Designing a nanobody against the immunity protein Imm1

The target is Imm1, the immunity protein of a predicted polymorphic toxin system from Micromonospora pisi. Its sequence, which may cover just one domain, is: MSYVMTNPNMTDIPLADPEHGLTEFDEHIHLFMPFGGQGQSLWFSPEPGAEPELRVDIDIAADRAALNWLADDTYAVELPPGPPIRVQWATDAPVVDVPGETARVSVDTARRAVRAYLSTGGRPGGLEWVAEEPDVGLD

The binder is a 117-residue nanobody that starts as: QVQLQESGGGLVEAGGSLRLSCLGSGLISSFEVVGWFRQAPGKEREFVASIYWDDGSTNYADSVKGRFTISRDNAKNTVYLQMSSLKPEDTAVYYCAGFSLRGLPVWGQGTQVTVSS

The two are predicted to dock like this:
Amino acid sequence: MSYVMTNPNMTDIPLADPEHGLTEFDEHIHLFMPFGGQGQSLWFSPEPGAEPELRVDIDIAADRAALNWLADDTYAVELPPGPPIRVQWATDAPVVDVPGETARVSVDTARRAVRAYLSTGGRPGGLEWVAEEPDVGLD
Amino acid sequence: QVQLQESGGGLVEAGGSLRLSCLGSGLISSFEVVGWFRQAPGKEREFVASIYWDDGSTNYADSVKGRFTISRDNAKNTVYLQMSSLKPEDTAVYYCAGFSLRGLPVWGQGTQVTVSS
């Protein structure tokens, strides 16, 4: 079975190995940049049709991402909270703010975490993972 | 988990109007933003309009500004796209999609809009 990266259009991209996965990740996080766009949301799962395990919301210009381990709804922490980051879910769609309280890693750290997930199938190691404070109105 | 179902598409003459509906199988308010997208044959899917569920703020693609209006009805769990002054280039399959900070995006099955000259 191969891991799958899913984009906001619900296109599943089978990943042959971690290096292929990083190539697809790198291409997708820059997809909208030539058109004046912002970052991207991507999901990773262990096989086609499976529940996603890792969500990445990433804003290249801000050098920040939210890494969400979906099984326990925890977020990776490297950096202090900052301003919201901005992602885009379709060409020409308006950007959407992702809370700065969850966007706590750099782009480089997000990339390493994706590699770790694709290599082990587990929550990426070497990072602190915390539950976010309850979000009123998103329950 | 929440599923979206579009309705209201059809054939209409240029200059005419249609209203599309997007109904959720569960609370559509679970999405942070709901949008309409369209795809004409041989083209990529493109953004049409969006509405933030909490505050009702809206955004439109330049090609539809002044002609299309997105709105919501919380009581009916529905998002609408009112299309006016339709042009042949508006011909496409129209999709409703919900996006949130939790889980995958949800896309409806699409509804065909055909504008004849």
């Amino acid at each position: 079975m191969s891991y799958v990266m899913t984009n906001p259009n619900m296109t599943d991209i089978p990943l042959a190995d971690p290096e292929h996965g990083l190539t697809e990740f790198d291409e997708h996080i820059h997809l909208f940049m030539p058109f004046g766009g912002q970052g991207q949301s991507l999901w990773f799962s262990p096989e086609p049709g499976a529940e996603p395990e890792l969500r990445v919301d990433i804003d290249i210009a801000a050098d920040r991402a939210a890494l969400n381990w979906l099984a326990d709804d925890t977020y990776a922490v490297e950096l202090p909270p900052g301003p919201p980051i901005r992602v885009q879910w379709a060409t020409d769609a308006p950007v959407v703010d992702v809370p700065g309280e969850t966007a706590r890693v750099s782009v480089d750290t997000a990339r390493r975490a994706v590699r770790a997930y694709l290599s082990t199938g587990g929550r990426p190691g070497g990072l602190e993972w915390v539950a976010e404070e309850p979000d009123v109105g998103l329950d | 988990q929440v599923q979206l179902q579009e309705s209201g598409g059809g054939l209409v003459e240029a200059g005419g109007s249609l209203r599309l509906s997007c109904l959720g199988s569960g609370l559509i308010s679970s999405f942070e933003v709901v949008g309409w997208f369209r795809q004409a044959p041989g083209k990529e899917r493109e953004f049409v309009a969006s509405i933030y569920w909490d505050d009702g703020s809206t955004n439109y693609a330049d090609s539809v500004k002044g002609r299309f209006t997105i709105s919501r009805d919380n009581a009916k769990n529905t998002v609408y796209l009112q299309m006016s002054s339709l042009k042949p280039e508006d011909t496409a399959v129209y999709y409703c999609a919900g996006f949130s900070l939790r889980g995958l995006p949800v896309w409806g099955q699409g509804t065909q809009v055909t504008v004849s000259s």

The site on Imm1 spans strands and loops. It offers two tryptophans, W43 and W89, other nonpolar residues such as M10, P52, P94 and V96, and charges including R55, D73, D92 and E132. The starting nanobody meets it mainly through its third binding loop, CDR3, with help from CDR1, CDR2 and the framework. Numbering is sequential along each chain and follows no antibody scheme.

Binding has not been measured, and every structure and effect here comes from a computational prediction. Each variant is made from, and compared with, the best design so far, called the reference.

The first edit is F99M in CDR3, where the phenylalanine rests against target W89. It is predicted to diminish binding. The variant cannot be placed on the target with confidence, perhaps because methionine gives up a ring-to-ring contact and offers nothing in exchange.

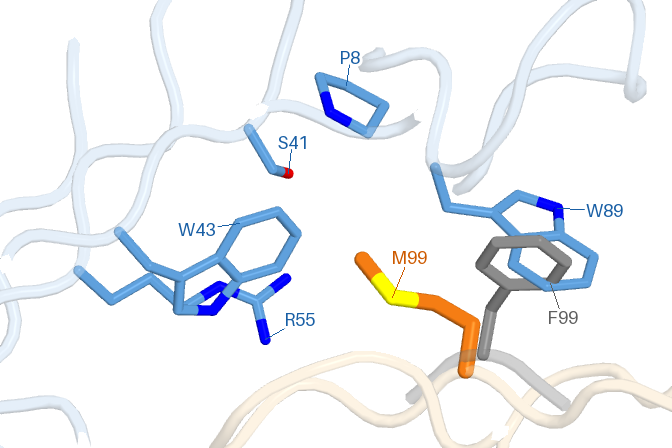
F99M is shown with the old side chain gray, the new one orange, and target residues including W43, R55 and W89 blue. Throughout, dashed lines are the polar contacts of just the one model drawn; some don't hold up in repeat predictions, and the text doesn't count them.

L101R replaces a CDR3 leucine that lies against target V98 and P99 and hydrogen bonds through its backbone to target R55. The edit is predicted to be deleterious. No reliable arrangement emerges, and a positive charge may be ill suited to nonpolar neighbours and a nearby arginine.

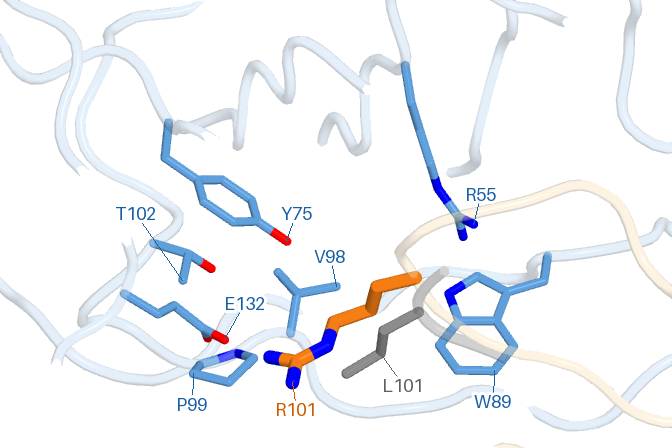
L101R is shown with target residues including R55, V98 and P99.

S100T alters the adjacent serine, whose backbone also hydrogen bonds to target R55. Predicted binding diminishes, and the starting design remains the reference. The new contacts are uncertain, though threonine's extra methyl group could restrict the shape of the loop.

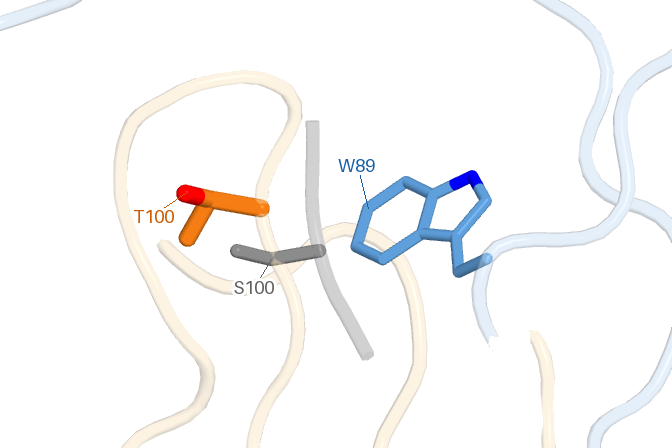
S100T is shown with target W89.

F99D puts aspartate in place of the phenylalanine that touches target W89. This is predicted to boost binding, and the variant becomes the reference. D99 still touches W89 and adds a salt bridge to target R55. Binder F37, A97 and R102 gain contacts with target A93, W89 and D73, respectively, while S100 loses its hydrogen bond and L101 leaves target P99. The charge pair, which methionine cannot form, probably more than repays the loss of the ring.

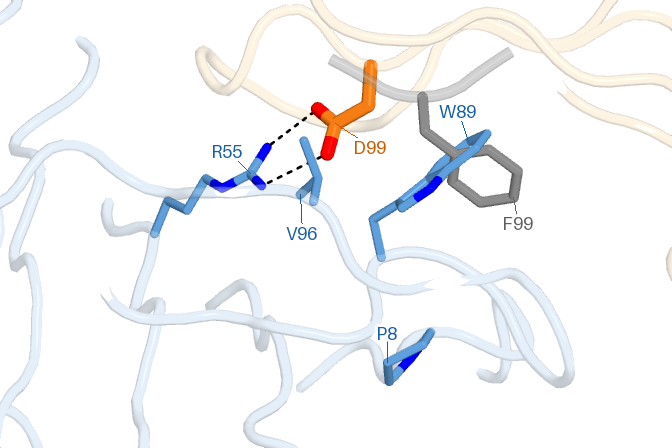
F99D is shown with target P8, R55, W89 and V96.

R102P changes a CDR3 arginine that forms salt bridges with target D73 and E132. The prediction is strongly deleterious, with no dependable placement of the nanobody. Proline both removes the charge and constrains the backbone, and either could be responsible.

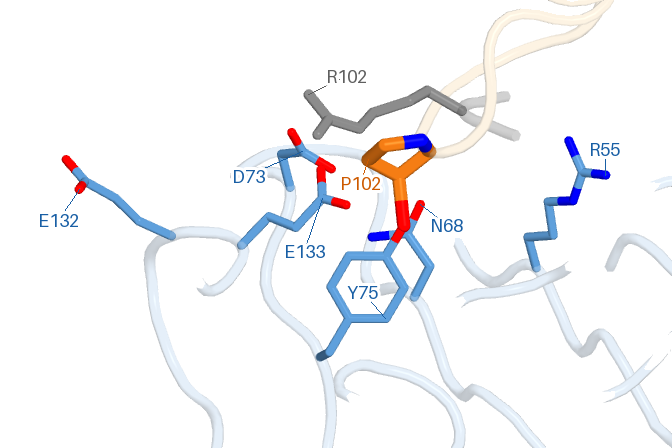
R102P is shown with target residues including D73, Y75 and E132.

L104Y swaps tyrosine for the CDR3 leucine nestled among target T6, M10, W43 and P52. It is predicted to diminish binding. Tyrosine reaches the same residues, but binder R102 loses its close packing with target D73, as does binder P105 with target M10. The larger ring may nudge the loop out of place.

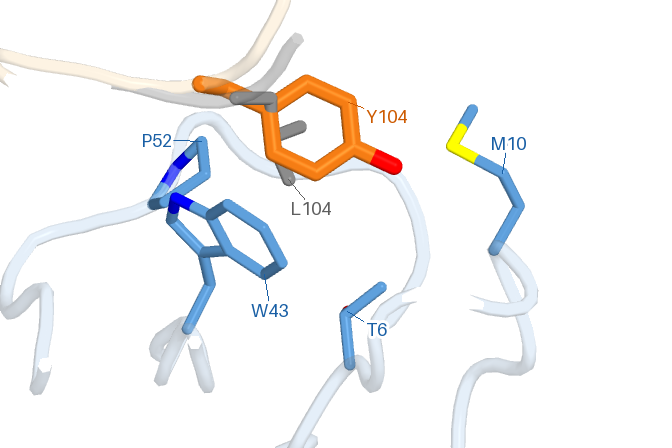
L104Y is shown with target T6, M10, W43 and P52.

G103R adds a side chain to the CDR3 glycine whose backbone hydrogen bonds to target W43 and R55. The predicted effect is deleterious. Those bonds survive, so the contacts do not explain the result.

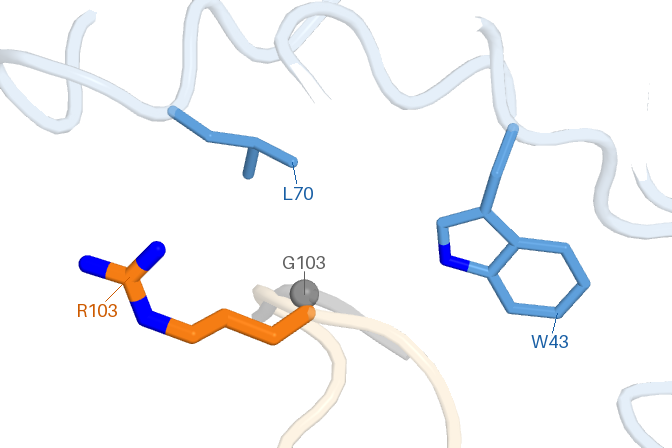
G103R is shown with target W43 and L70.

G103I places isoleucine at the same glycine beside target W43 and R55. This edit is predicted to diminish binding greatly, and the geometry of the complex becomes uncertain. Together, the two variants suggest that the loop needs glycine's small size or backbone freedom. Isoleucine, which branches right next to the backbone, may be harder to accommodate than flexible arginine.

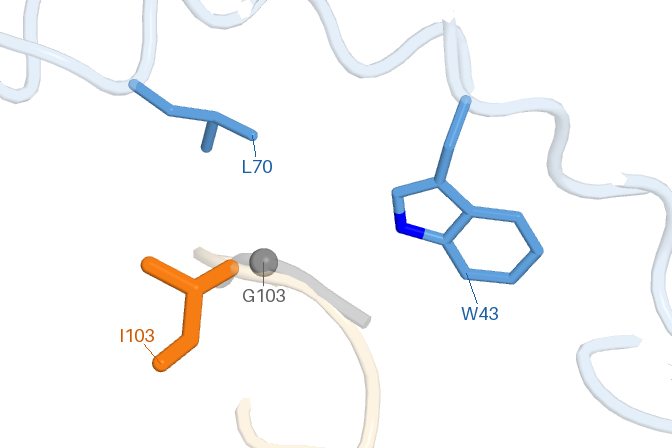
G103I is shown with target W43 and L70.

G98D changes another CDR3 glycine, which only grazes target W89. It is predicted to be highly deleterious. There is no trustworthy structure to inspect, but aspartate may lack room here or repel the binder's neighbouring D99.

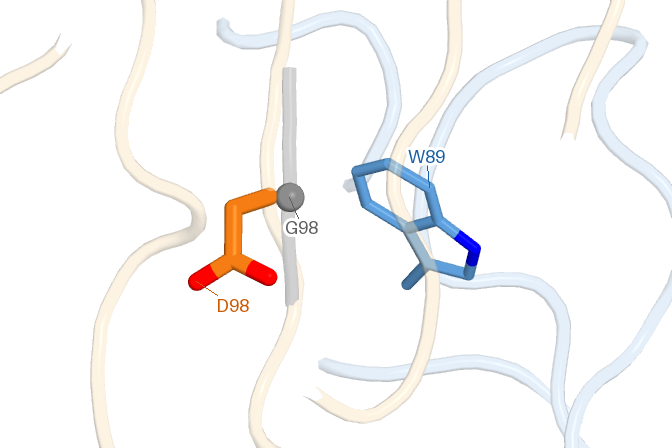
G98D is shown with target W89.

L104I exchanges the leucine among target T6, M10, W43 and P52 for its isomer. The exchange is predicted to be neutral, and the reference keeps leucine. Isoleucine retains all these contacts, consistent with its similar size and nonpolar character.

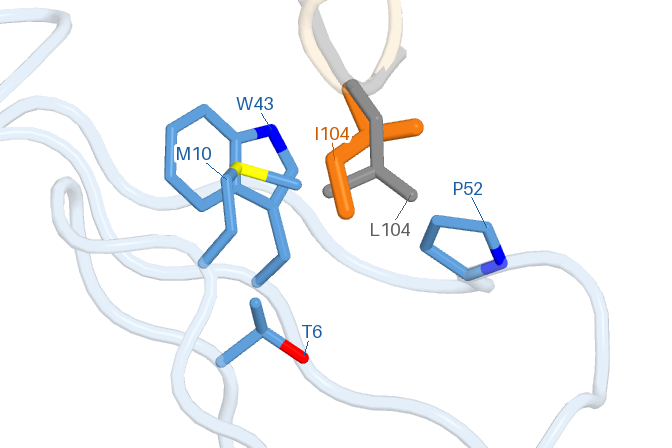
L104I is shown with target T6, M10, W43 and P52.

L104V puts valine into that same patch of target T6, M10, W43 and P52. Binding is predicted to diminish. Valine keeps only P52, and binder R102 and P105 lose the same packing as with tyrosine. One carbon smaller than leucine, it seems too short to span the patch.

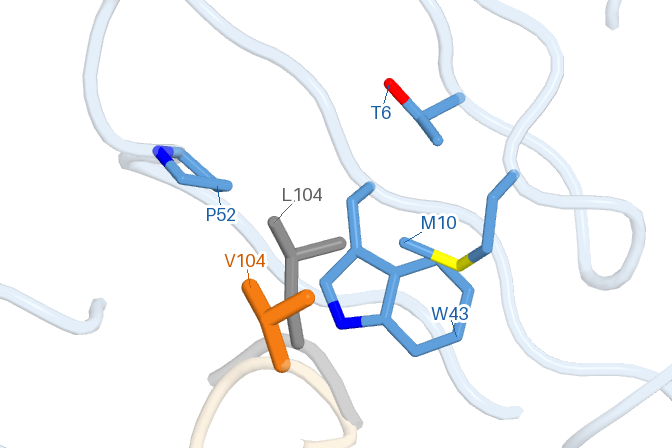
L104V is shown with target T6, M10, W43 and P52.

R102K substitutes lysine for the arginine paired with target D73 and E132. It is predicted to be beneficial and joins F99D in the reference. Lysine preserves both salt bridges and adds a hydrogen bond to target Y75, while its backbone bonds to target W43 and R55. Its slimmer tip may let the loop settle more closely while supplying the charge that proline lacks.

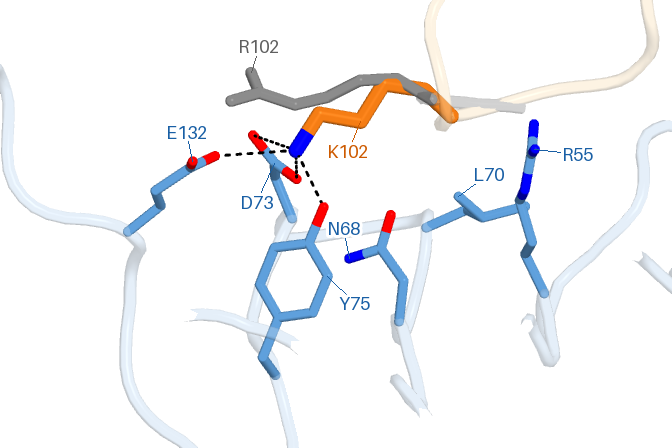
R102K is shown with target residues including R55, D73, Y75 and E132.

L101T edits the CDR3 leucine that now lies against target V96 and V98. Predicted binding falls sharply, and the nanobody has no well-defined placement. A smaller, more polar side chain may cover these valines poorly, or its branching may disturb the loop.

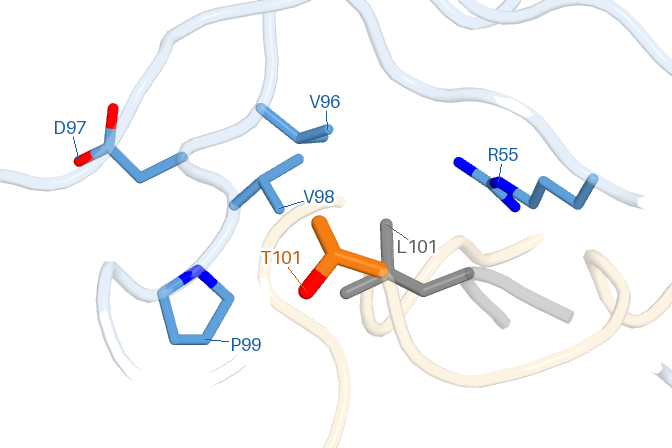
L101T is shown with target R55, V96, D97, V98 and P99.

L104R brings arginine to the position where leucine contacts target T6, M10, W43 and P52. The variant is predicted to be deleterious. Only the P52 contact remains, suggesting that a long, charged side chain cannot settle into this largely nonpolar patch.

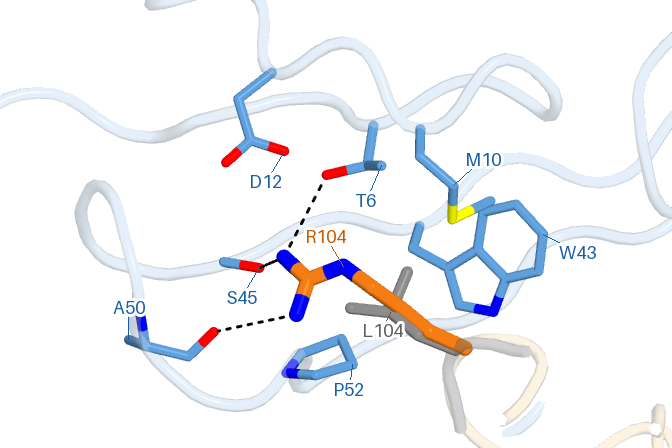
L104R is shown with target residues including T6, M10, W43 and P52.

L101I replaces the leucine against target V96 and V98 with isoleucine. It is predicted to diminish binding severely. Isoleucine keeps both contacts and adds target P99, while binder L104 loses target T6, changes that hardly account for so large an effect. Isoleucine and threonine both branch at the first side-chain carbon, so shape near the backbone may matter here as well as nonpolar character.

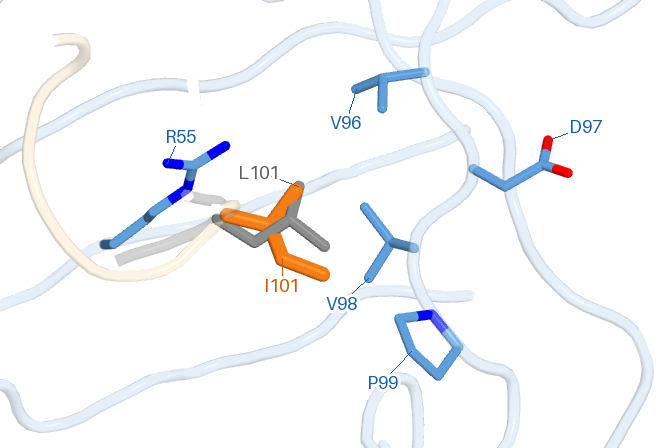
L101I is shown with target R55, V96, D97, V98 and P99.

The next variant combines G35T in CDR1 with S50D and N59L in CDR2. Beforehand, G35 has no consistent target contact, S50 just brushes target P94, and N59 rests on that proline. The combination is predicted to boost binding, and all three edits enter the reference. T35 now meets target W89, L59 lies on P94, and D50 still only brushes it. In the framework, F37 gains contact with target D92 and R45 forms a salt bridge to it. Meanwhile binder F37, F47 and L101 lose contacts with target A90, D92 and V96, respectively. Threonine may fill space beside the tryptophan, and leucine may suit the nonpolar proline ring, but no edit can be credited on its own.

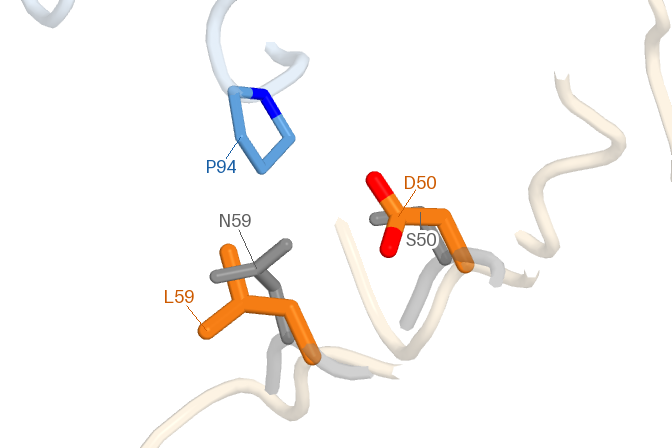
N59L and S50D are shown with target P94.

L101T is now made in this new reference, where the leucine has only glancing contacts with target R55, D57, N68, Y75 and V96 through P99. The edit is again predicted to be strongly deleterious. Threonine keeps the faint contacts except those along V96 to P99. Binder W107 gains target A90, but hydrogen bonds disappear between binder Y52 and the target V95 backbone, and between the binder K102 backbone and target W43. Leucine may therefore help position the surrounding loops even when it makes little contact itself.

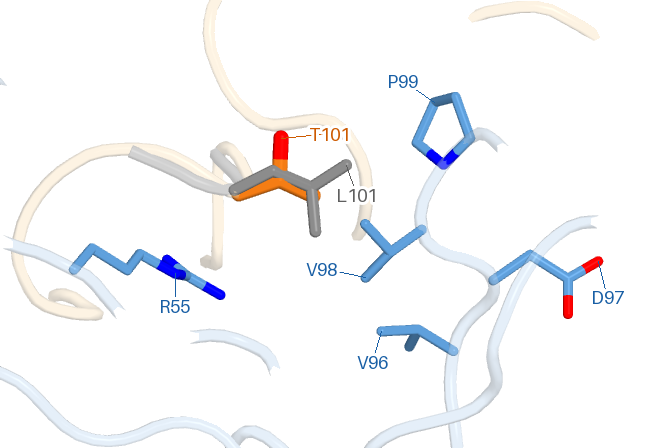
L101T is shown with target R55 and V96 through P99.

E32N replaces a CDR1 glutamate that has no persistent contact with the target. The predicted effect is beneficial, and this variant becomes the reference. Asparagine merely skims target V96, which explains little. Removing a negative charge may ease the approach to a site with several acidic residues.

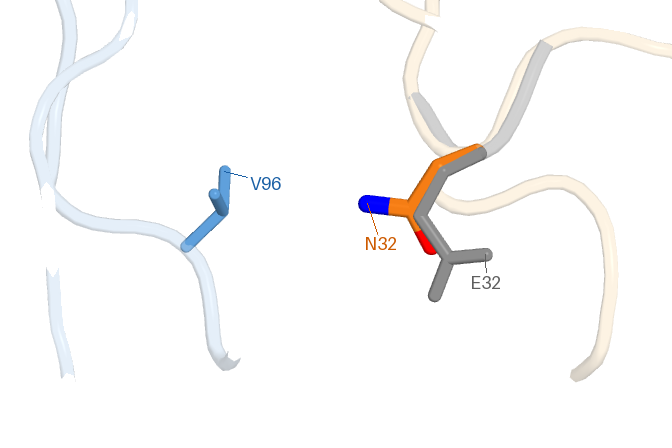
E32N is shown with target V96.

The best design overall carries E32N, G35T, S50D, N59L, F99D and R102K. It is predicted to bind far better than the start, and its interface is modelled with confidence. Its sequence is: QVQLQESGGGLVEAGGSLRLSCLGSGLISSFNVVTWFRQAPGKEREFVADIYWDDGSTLYADSVKGRFTISRDNAKNTVYLQMSSLKPEDTAVYYCAGDSLKGLPVWGQGTQVTVSS

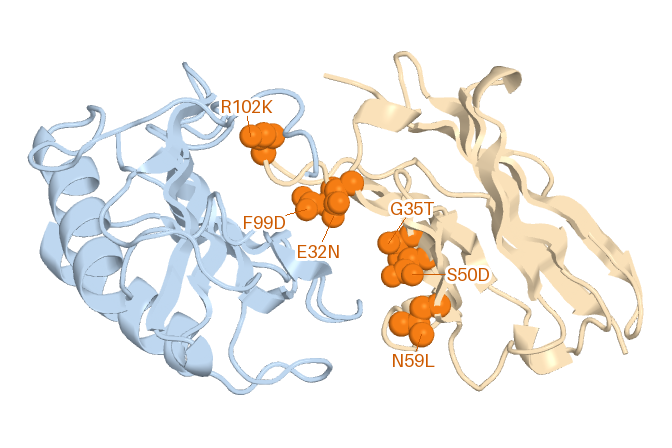
The final complex is shown with the target pale blue, the binder pale orange, and side chains that differ from the start as orange spheres.

Against Imm1, the predictions favor a CDR3 that matches the target's charges. Aspartate at binder position 99 pairs with target R55, and lysine at 102 engages target D73, E132 and Y75. The backbones of K102 and G103 bond to target W43 and R55. Position 104 needs a medium-sized nonpolar side chain, leucine or isoleucine, for the patch around target W43 and P52. Around this core, binder V33, T35, F37, A97 and P105 gather on target W89, F47 and L59 cover target P94, Y52 meets target V96, and R45 pairs with target D92. Asparagine is favored over glutamate at 32, while T35, D50 and L59 are supported only as a set.

The predictions also favor keeping binder G98, S100, L101 and G103, probably for the loop shape they allow. The choices to avoid are methionine at 99, proline at 102, and a shorter, aromatic or charged side chain at 104. Branching next to the backbone is disfavored at 100, 101 and 103, even in an edit as conservative as leucine to isoleucine at 101.